# A minibinder against YdeE, change by change

The starting design is a 77-residue minibinder that meets its target with three strands, a loop and the end of a helix. The target is YdeE from Bacillota, a predicted transcriptional regulator.

Target sequence: MEYRFVEKAPFKVVGVMETAQTNERGVFIPNDNQSTKEEFRQSFEQLLNTRVNNMLHVAVNKTERSVDSYIGIETTAICPPSLVELEIPKQTWAVFEIASLSPHVINKTWYDLFMYWFPVHGYELANNIEFFHEMKECNRYELWIPVIKSKSY

Starting binder: SLKFELQLLRKFYDNDDDDDDDDADGHPYLVLPFFVRIEDDNGNVEYRTVTVIVPRDATDEEIREKVISTVKRMRAQ

This is the structural model for those sequences.
Amino acid sequence: MEYRFVEKAPFKVVGVMETAQTNERGVFIPNDNQSTKEEFRQSFEQLLNTRVNNMLHVAVNKTERSVDSYIGIETTAICPPSLVELEIPKQTWAVFEIASLSPHVINKTWYDLFMYWFPVHGYELANNIEFFHEMKECNRYELWIPVIKSKSY
Amino acid sequence: SLKFELQLLRKFYDNDDDDDDDDADGHPYLVLPFFVRIEDDNGNVEYRTVTVIVPRDATDEEIREKVISTVKRMRAQ
């Protein structure tokens, strides 16, 4: 499983939000509908007067049954009235390249993380935030998860 | 004395990594990662992530006991 670490300062995501149900595995599956994503991309370009090549799919306030799902862009621009903003704190991120946003790929990725990656590398989740970075022009997808080194006693 | 608060993060079957979507009949075990909040008598708080493997028919109490025992073993090392 290919991965890297990123130390990232606090940043802002501006976009749209919905409260959604998680799947039966408790896994966040972002909306991957192409026409819906293209509508959001065009809306963000107009409202924020910028080109949008990359989008984030952010999950916050995740419970066993629900999650607050954001789709948006990282920006320092003032959030327009028709959009919402989400502040993401300073964090160490483990970043995993994944083949797609399909439920199969995402479910398998999380299974492998908990069964193999976390115990092998000695890391744990720092909190229950996650996001996918969609780089449409190069057809690349990343899962970003907040990590902390496991405490030794 | 320690207080434990558990949050289930995911619910997988034991061989979910083989991409078999038939998760009812061939999977006698669950793989359950938890986020665990541990508070001591002085109000100090520690967080751990632990994954337990349990029989499909395990009760909530049996799962809780396995999570807490696993965390206690981790902390005793």

The binder's first strand hydrogen-bonds to target R25 and K62 and rests against target W110, Y111 and F114. Its second strand lies on target F114 and M115, while its third reaches target E124 and Y153.

Every structure and outcome here comes from computation, and none has been confirmed by experiment. Each trial changes the best binder so far, called the reference; residues belong to the binder unless marked as the target's.

## The first strand and the adjoining loop

L8 rests on target E64, and R10 lies against target V27, W110 and F114, pairing with target E130 but sitting near the like-charged target K62. E46 hydrogen-bonds to target Y153, and D23 has no lasting contact. Does predicted affinity improve with L to M at position 8, R to D at 10, D to E at 23 and E to R at 46?

No, predicted affinity drops sharply, and the binder cannot be placed reliably. An acid facing target E130 may be repelled, though the other changes could contribute.

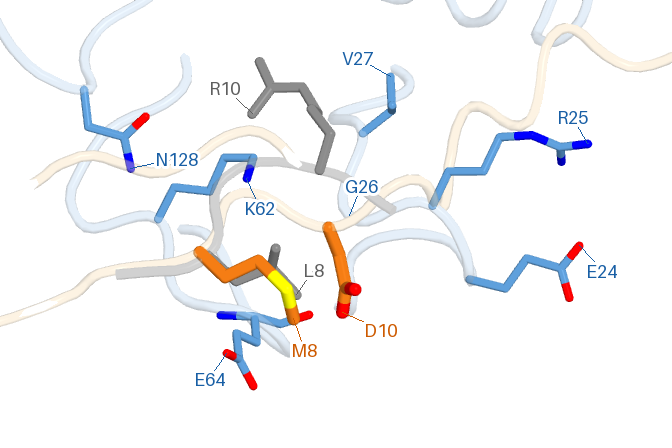
R to D at 10 and L to M at 8, overlaid on the reference pose, with old side chains gray, new ones orange, and target residues including V27, K62 and E64 blue. These views use one predicted model apiece and draw its polar contacts as dashes; a bond that most other predictions lack is treated as absent in the text.

L9 touches target F114 and bonds through its backbone to target K62, while Y13 grazes target Y111. Do L to D at position 9, R to E at 10, Y to R at 13 and D to E at 23 make a weaker predicted binder?

Yes, far weaker in the prediction, with no dependable placement. Acids probably suit this partly aromatic surface poorly.

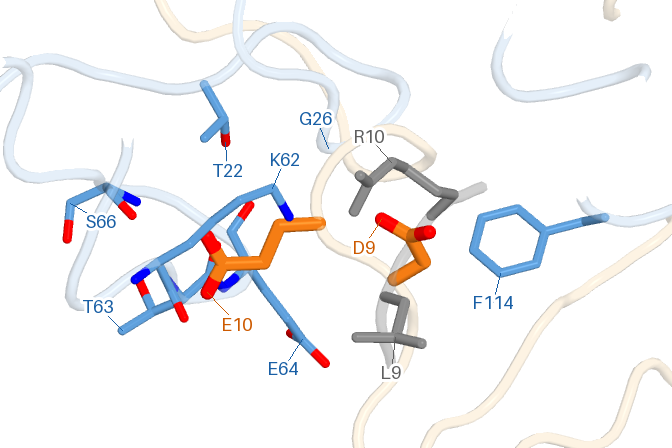
R to E at 10 and L to D at 9, overlaid on the reference pose near target K62, E64 and F114.

D14 only brushes target Y111 and M115, and R56 has no regular partner. Do D to L at position 14 and R to K at 56 leave predicted binding intact?

Yes, and they improve it, so this design becomes the reference. The contacts stay the same and do not explain the gain, although leucine may suit those nonpolar neighbours better.

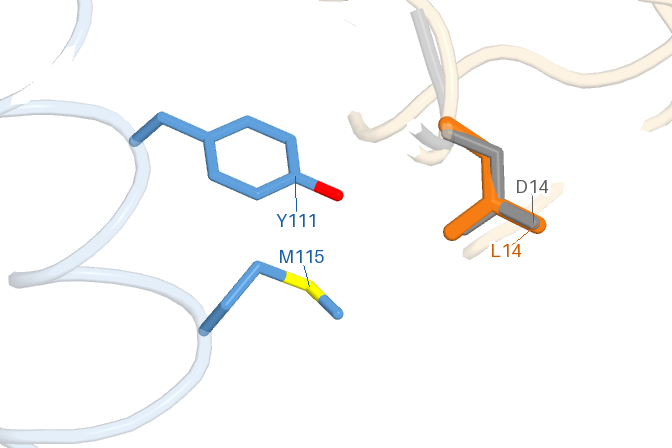
D to L at 14, beside target Y111 and M115.

Here N15's backbone bonds to target Y111 and D17 forms a salt bridge with target K108, while L9 and E46 keep their partners. Do L to V at position 9, N to V at 15, D to Y at 17 and E to I at 46 raise, lower or preserve predicted binding?

They lower it. V9 retains leucine's contacts and Y17 rests on target K108 and Y111, but the polar links from positions 15, 17 and 46 vanish, which may be the cost.

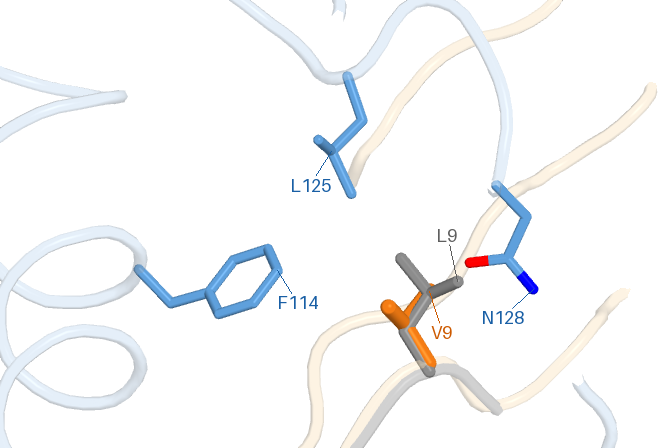
L to V at 9, near target F114, L125 and N128.

## Across the face of the sheet

Q7 skims target K62 and N128, L14 skims target Y111 and M115, and both R10 and P33 lean on target F114. Is affinity expected to improve with Q to L at position 7, R to G at 10, L to Y at 14 and P to A at 33?

Yes, predicted affinity improves, and all four changes enter the reference. L7 settles against target K62, T63 and E64, Y14 against target M115, and A33 against target F114. G10 gives up arginine's salt bridge, but L9 gains a backbone bond to target V27 in place of K62, and F12 adds target N107 and F114. Less bulk may let the strand reseat, though no change is isolated.

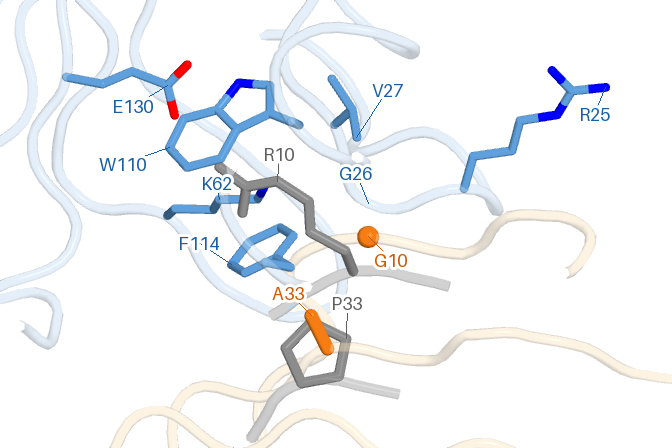
R to G at 10 and P to A at 33, with target V27, W110, F114 and E130.

E46 and R75 both contact target Y153, T51 grazes target F114 and M115, and D21 has no stable contact. Would D to N at position 21, E to L at 46, T to M at 51 and R to L at 75 weaken modelled binding?

Yes, greatly. M51 reaches target M115, but neither leucine holds target Y153, a loss that plausibly outweighs the gain.

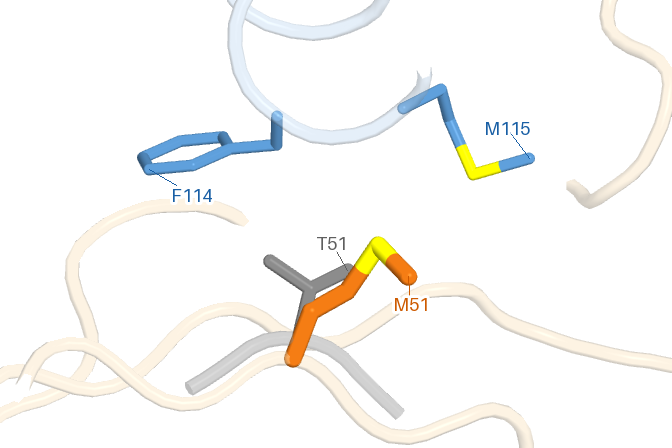
T to M at 51, beside target F114 and M115.

Y14 lies on target M115, and R48 forms a salt bridge with target E124. Does predicted binding stay intact after Y to V at position 14 and R to E at 48?

No, it is impaired. V14 merely brushes target Y111, and E48 faces the like charge of target E124. Both lost packing and repulsion could matter.

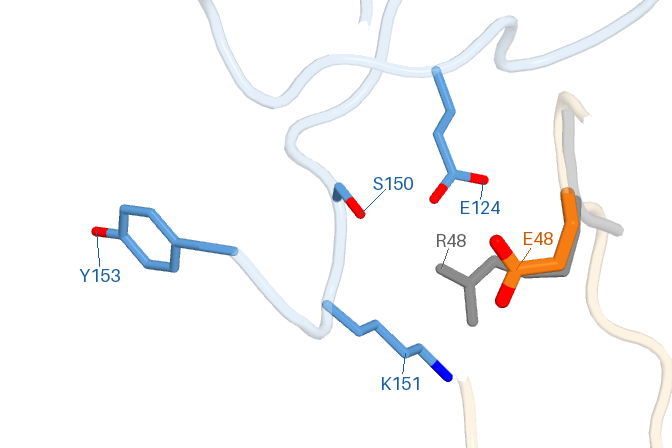
R to E at 48, with target E124, K151 and Y153.

L7 lies along target K62 to E64, L9 bonds to target V27, D17 now grazes target K108, and D21 is free. Which way does computed binding move with L to Y at positions 7 and 9, and D to Q at 17 and 21?

It falls steeply. Y7 loses its contacts, and Y9 packs among target K62, F114, L125 and N128 without the backbone bond. The rings may push the strand out of line.

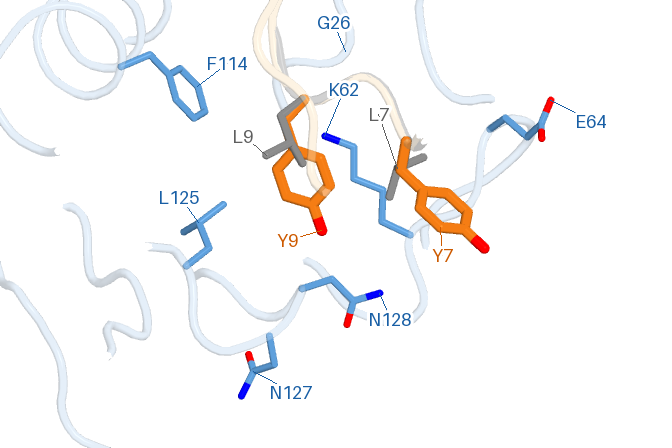
L to Y at 7 and 9, near target K62, E64, F114 and L125.

F12 nestles among target V27, N107, W110, Y111 and F114, while E46 holds target Y153. Can F to T at position 12 and E to W at 46 improve predicted affinity?

No, it drops heavily, and no trustworthy arrangement emerges. Threonine probably cannot fill the ring's space, though the change at 46 may share the blame.

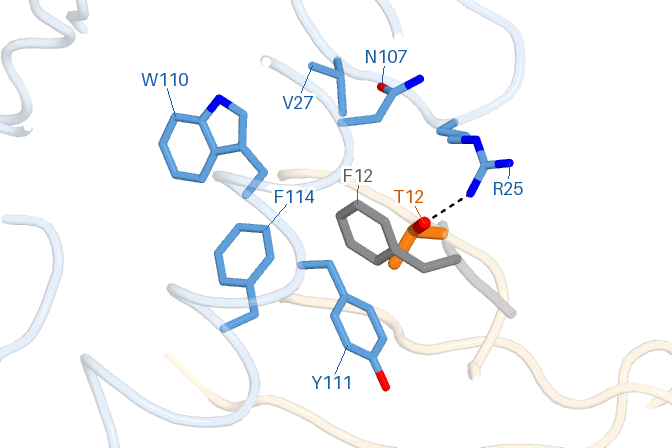
F to T at 12, among target V27, W110, Y111 and F114.

A33 sits on target F114, and F35 on target L125, N127 and N128. Do A to M at position 33 and F to W at 35 give a weaker binder in the prediction?

Yes, a much weaker one. M33 adds target Y111 and W35 bonds to the backbone of target L125, yet L9 loses its bond to target V27 and F12 leaves target F114. The added bulk seems to disturb neighbouring contacts.

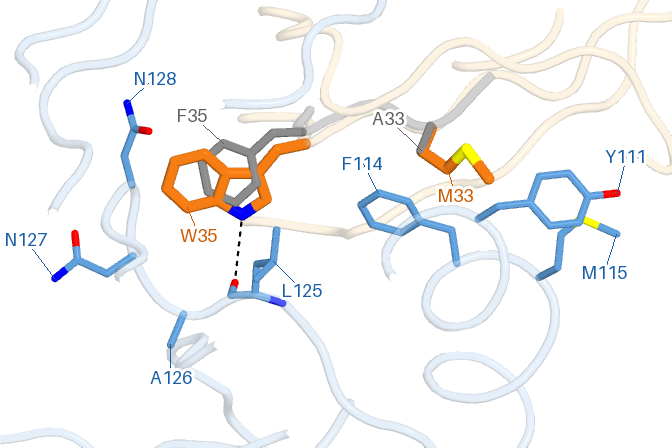
F to W at 35 and A to M at 33, with target Y111, F114, L125 and N128.

## The sheet edge and nearby loops

L8 lightly meets target E24 to G26 and K62, N15 bonds to target Y111, and D22 and S69 lack steady partners. Do L to R at position 8, N to G at 15, D to E at 22 and S to A at 69 leave modelled binding intact?

No, they impair it. R8 bonds to target E24 and E64 and G15 keeps its backbone bond, but L7 leaves target K62 and L9 loses its bond to target V27. The new links may pull the strand aside.

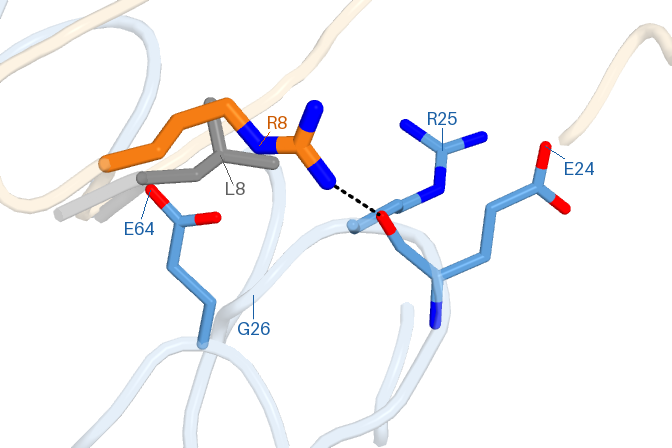
L to R at 8, beside target E24, R25, G26 and E64.

G10 hardly meets target R25 to V27, while V31 rests on target Y111 and M115. Is predicted binding raised, lowered or preserved by G to Y at position 10 and V to F at 31?

It is lowered. Y10 packs widely and hydrogen-bonds to target E130, and F31 adds target F114. However, L9's backbone switches from target V27 back to target K62, suggesting that bulk undoes the earlier reseating.

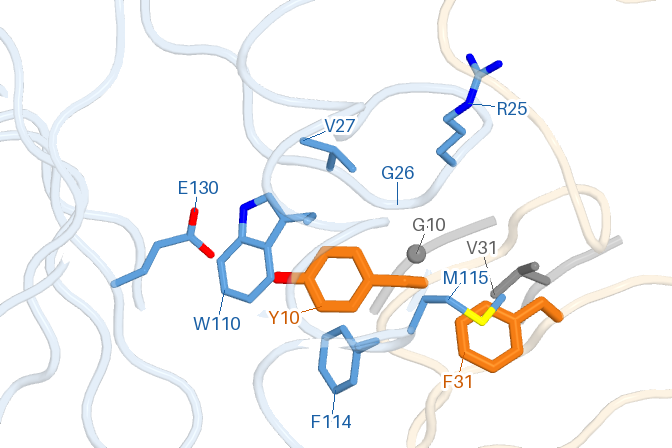
G to Y at 10 and V to F at 31, with target V27, W110, F114 and M115.

L7 covers target K62 to E64, and I53 just reaches target M115. Does computed affinity improve with L to R at position 7 and I to V at 53?

No, it drops a long way. V53 meets target M115, but R7 finds no lasting partner, L9's bond to target V27 goes, and F35 loses target L125 and N127. Leucine's fit at 7 may help steady the sheet edge.

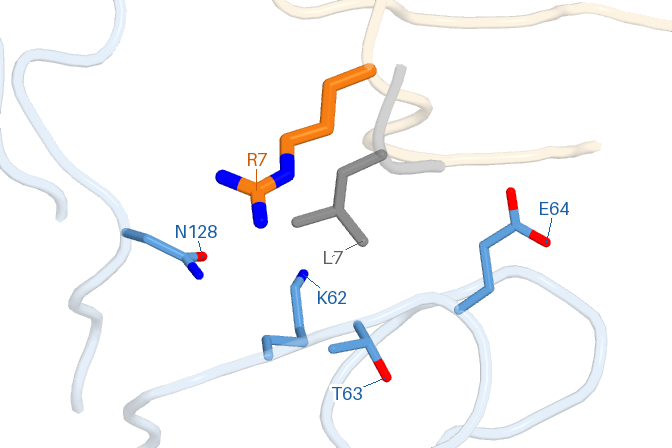
L to R at 7, near target K62, T63, E64 and N128.

L7, V31, F35 and R48 span the interface, with partners including target T63, M115, L125 and E124, respectively. Do L to E at position 7, V to I at 31, F to V at 35 and R to L at 48 weaken predicted binding?

Yes, severely, and the binder's position becomes uncertain. Losing packing and a salt bridge together is a likely cause.

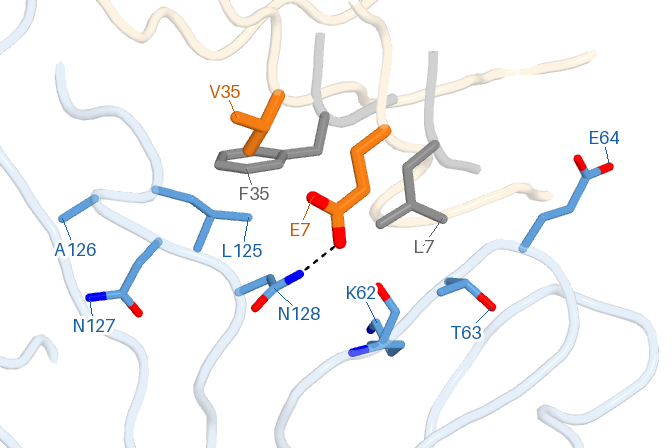
L to E at 7 and F to V at 35, with target K62, E64, L125 and N128.

Y14 and A33 rest on target M115 and F114, while D16 and D17 brush target Y111 and K108. Does expected binding hold up under Y to H at position 14, D to Y at 16 and 17, and A to S at 33?

No, it suffers badly. Y16 reaches target K108 and S33 keeps its contact, but H14 scarcely meets target M115. The bond to target V27 and the packing on target E124 also disappear, for reasons the local contacts leave unclear.

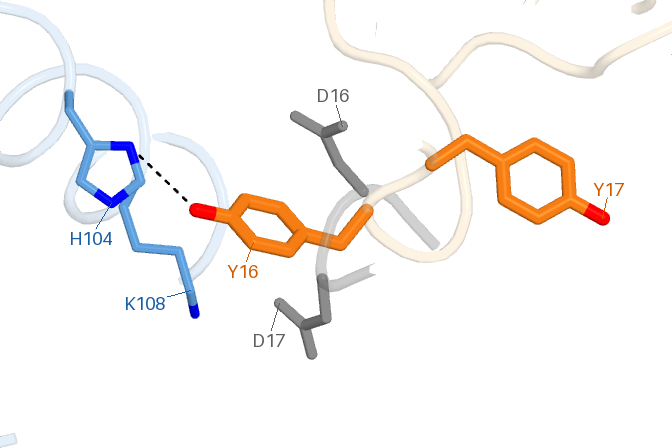
D to Y at 16 and 17 near target H104 and K108, with the reference overlaid on the new pose.

L7, L9 and F12 hold the first strand against target K62, V27 and W110, among others, and R75 touches target Y153. What happens to predicted binding with L to Q at position 7, L to R at 9, F to I at 12 and R to W at 75?

It falls sharply, leaving no reliable placement. Altering several hydrophobic contacts at once probably unseats the strand.

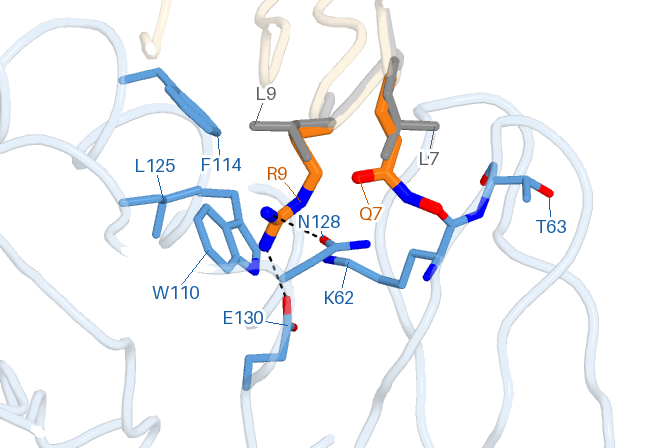
L to R at 9 and L to Q at 7, near target K62, F114, L125 and N128.

## The whole interface

The best design comes from the fifth trial and is predicted to bind far better than the start, with a confidently modelled interface. It differs by L7, G10, Y14, A33 and K56.

Final binder: SLKFELLLLGKFYYNDDDDDDDDADGHPYLVLAFFVRIEDDNGNVEYRTVTVIVPKDATDEEIREKVISTVKRMRAQ

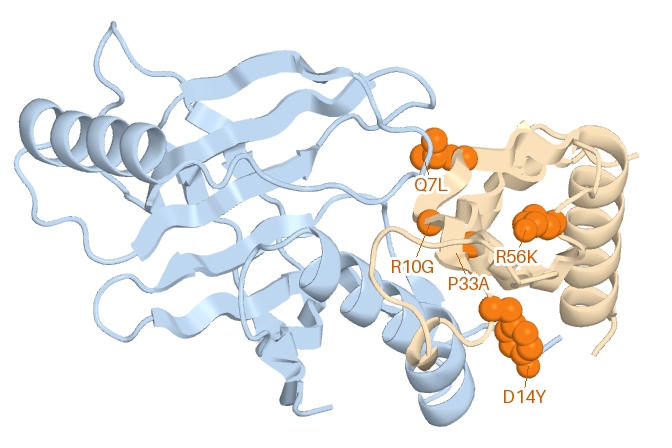
The final complex, with the target pale blue, the binder pale orange, and side chains that differ from the start as orange spheres.

What does this target want? The predictions favor a first strand whose backbone pairs with target V27 and R25 through positions 9 and 11. Along it they favor leucines at 7 and 9, glycine at 10, and phenylalanine at 12 among the target's aromatic rings. Nearby they favor Y14 on target M115, compact nonpolar residues at 31 and 33, and F35 against target L125. On the polar side, they favor R48 paired with target E124, and E46 and R75 against target Y153.

They disfavor acids at 9, 10 and 48, charged or aromatic residues at 7, and added bulk at 10, 31, 33 and 35, even when it brings new contacts. Because every trial combines changes, each single-position preference remains an inference.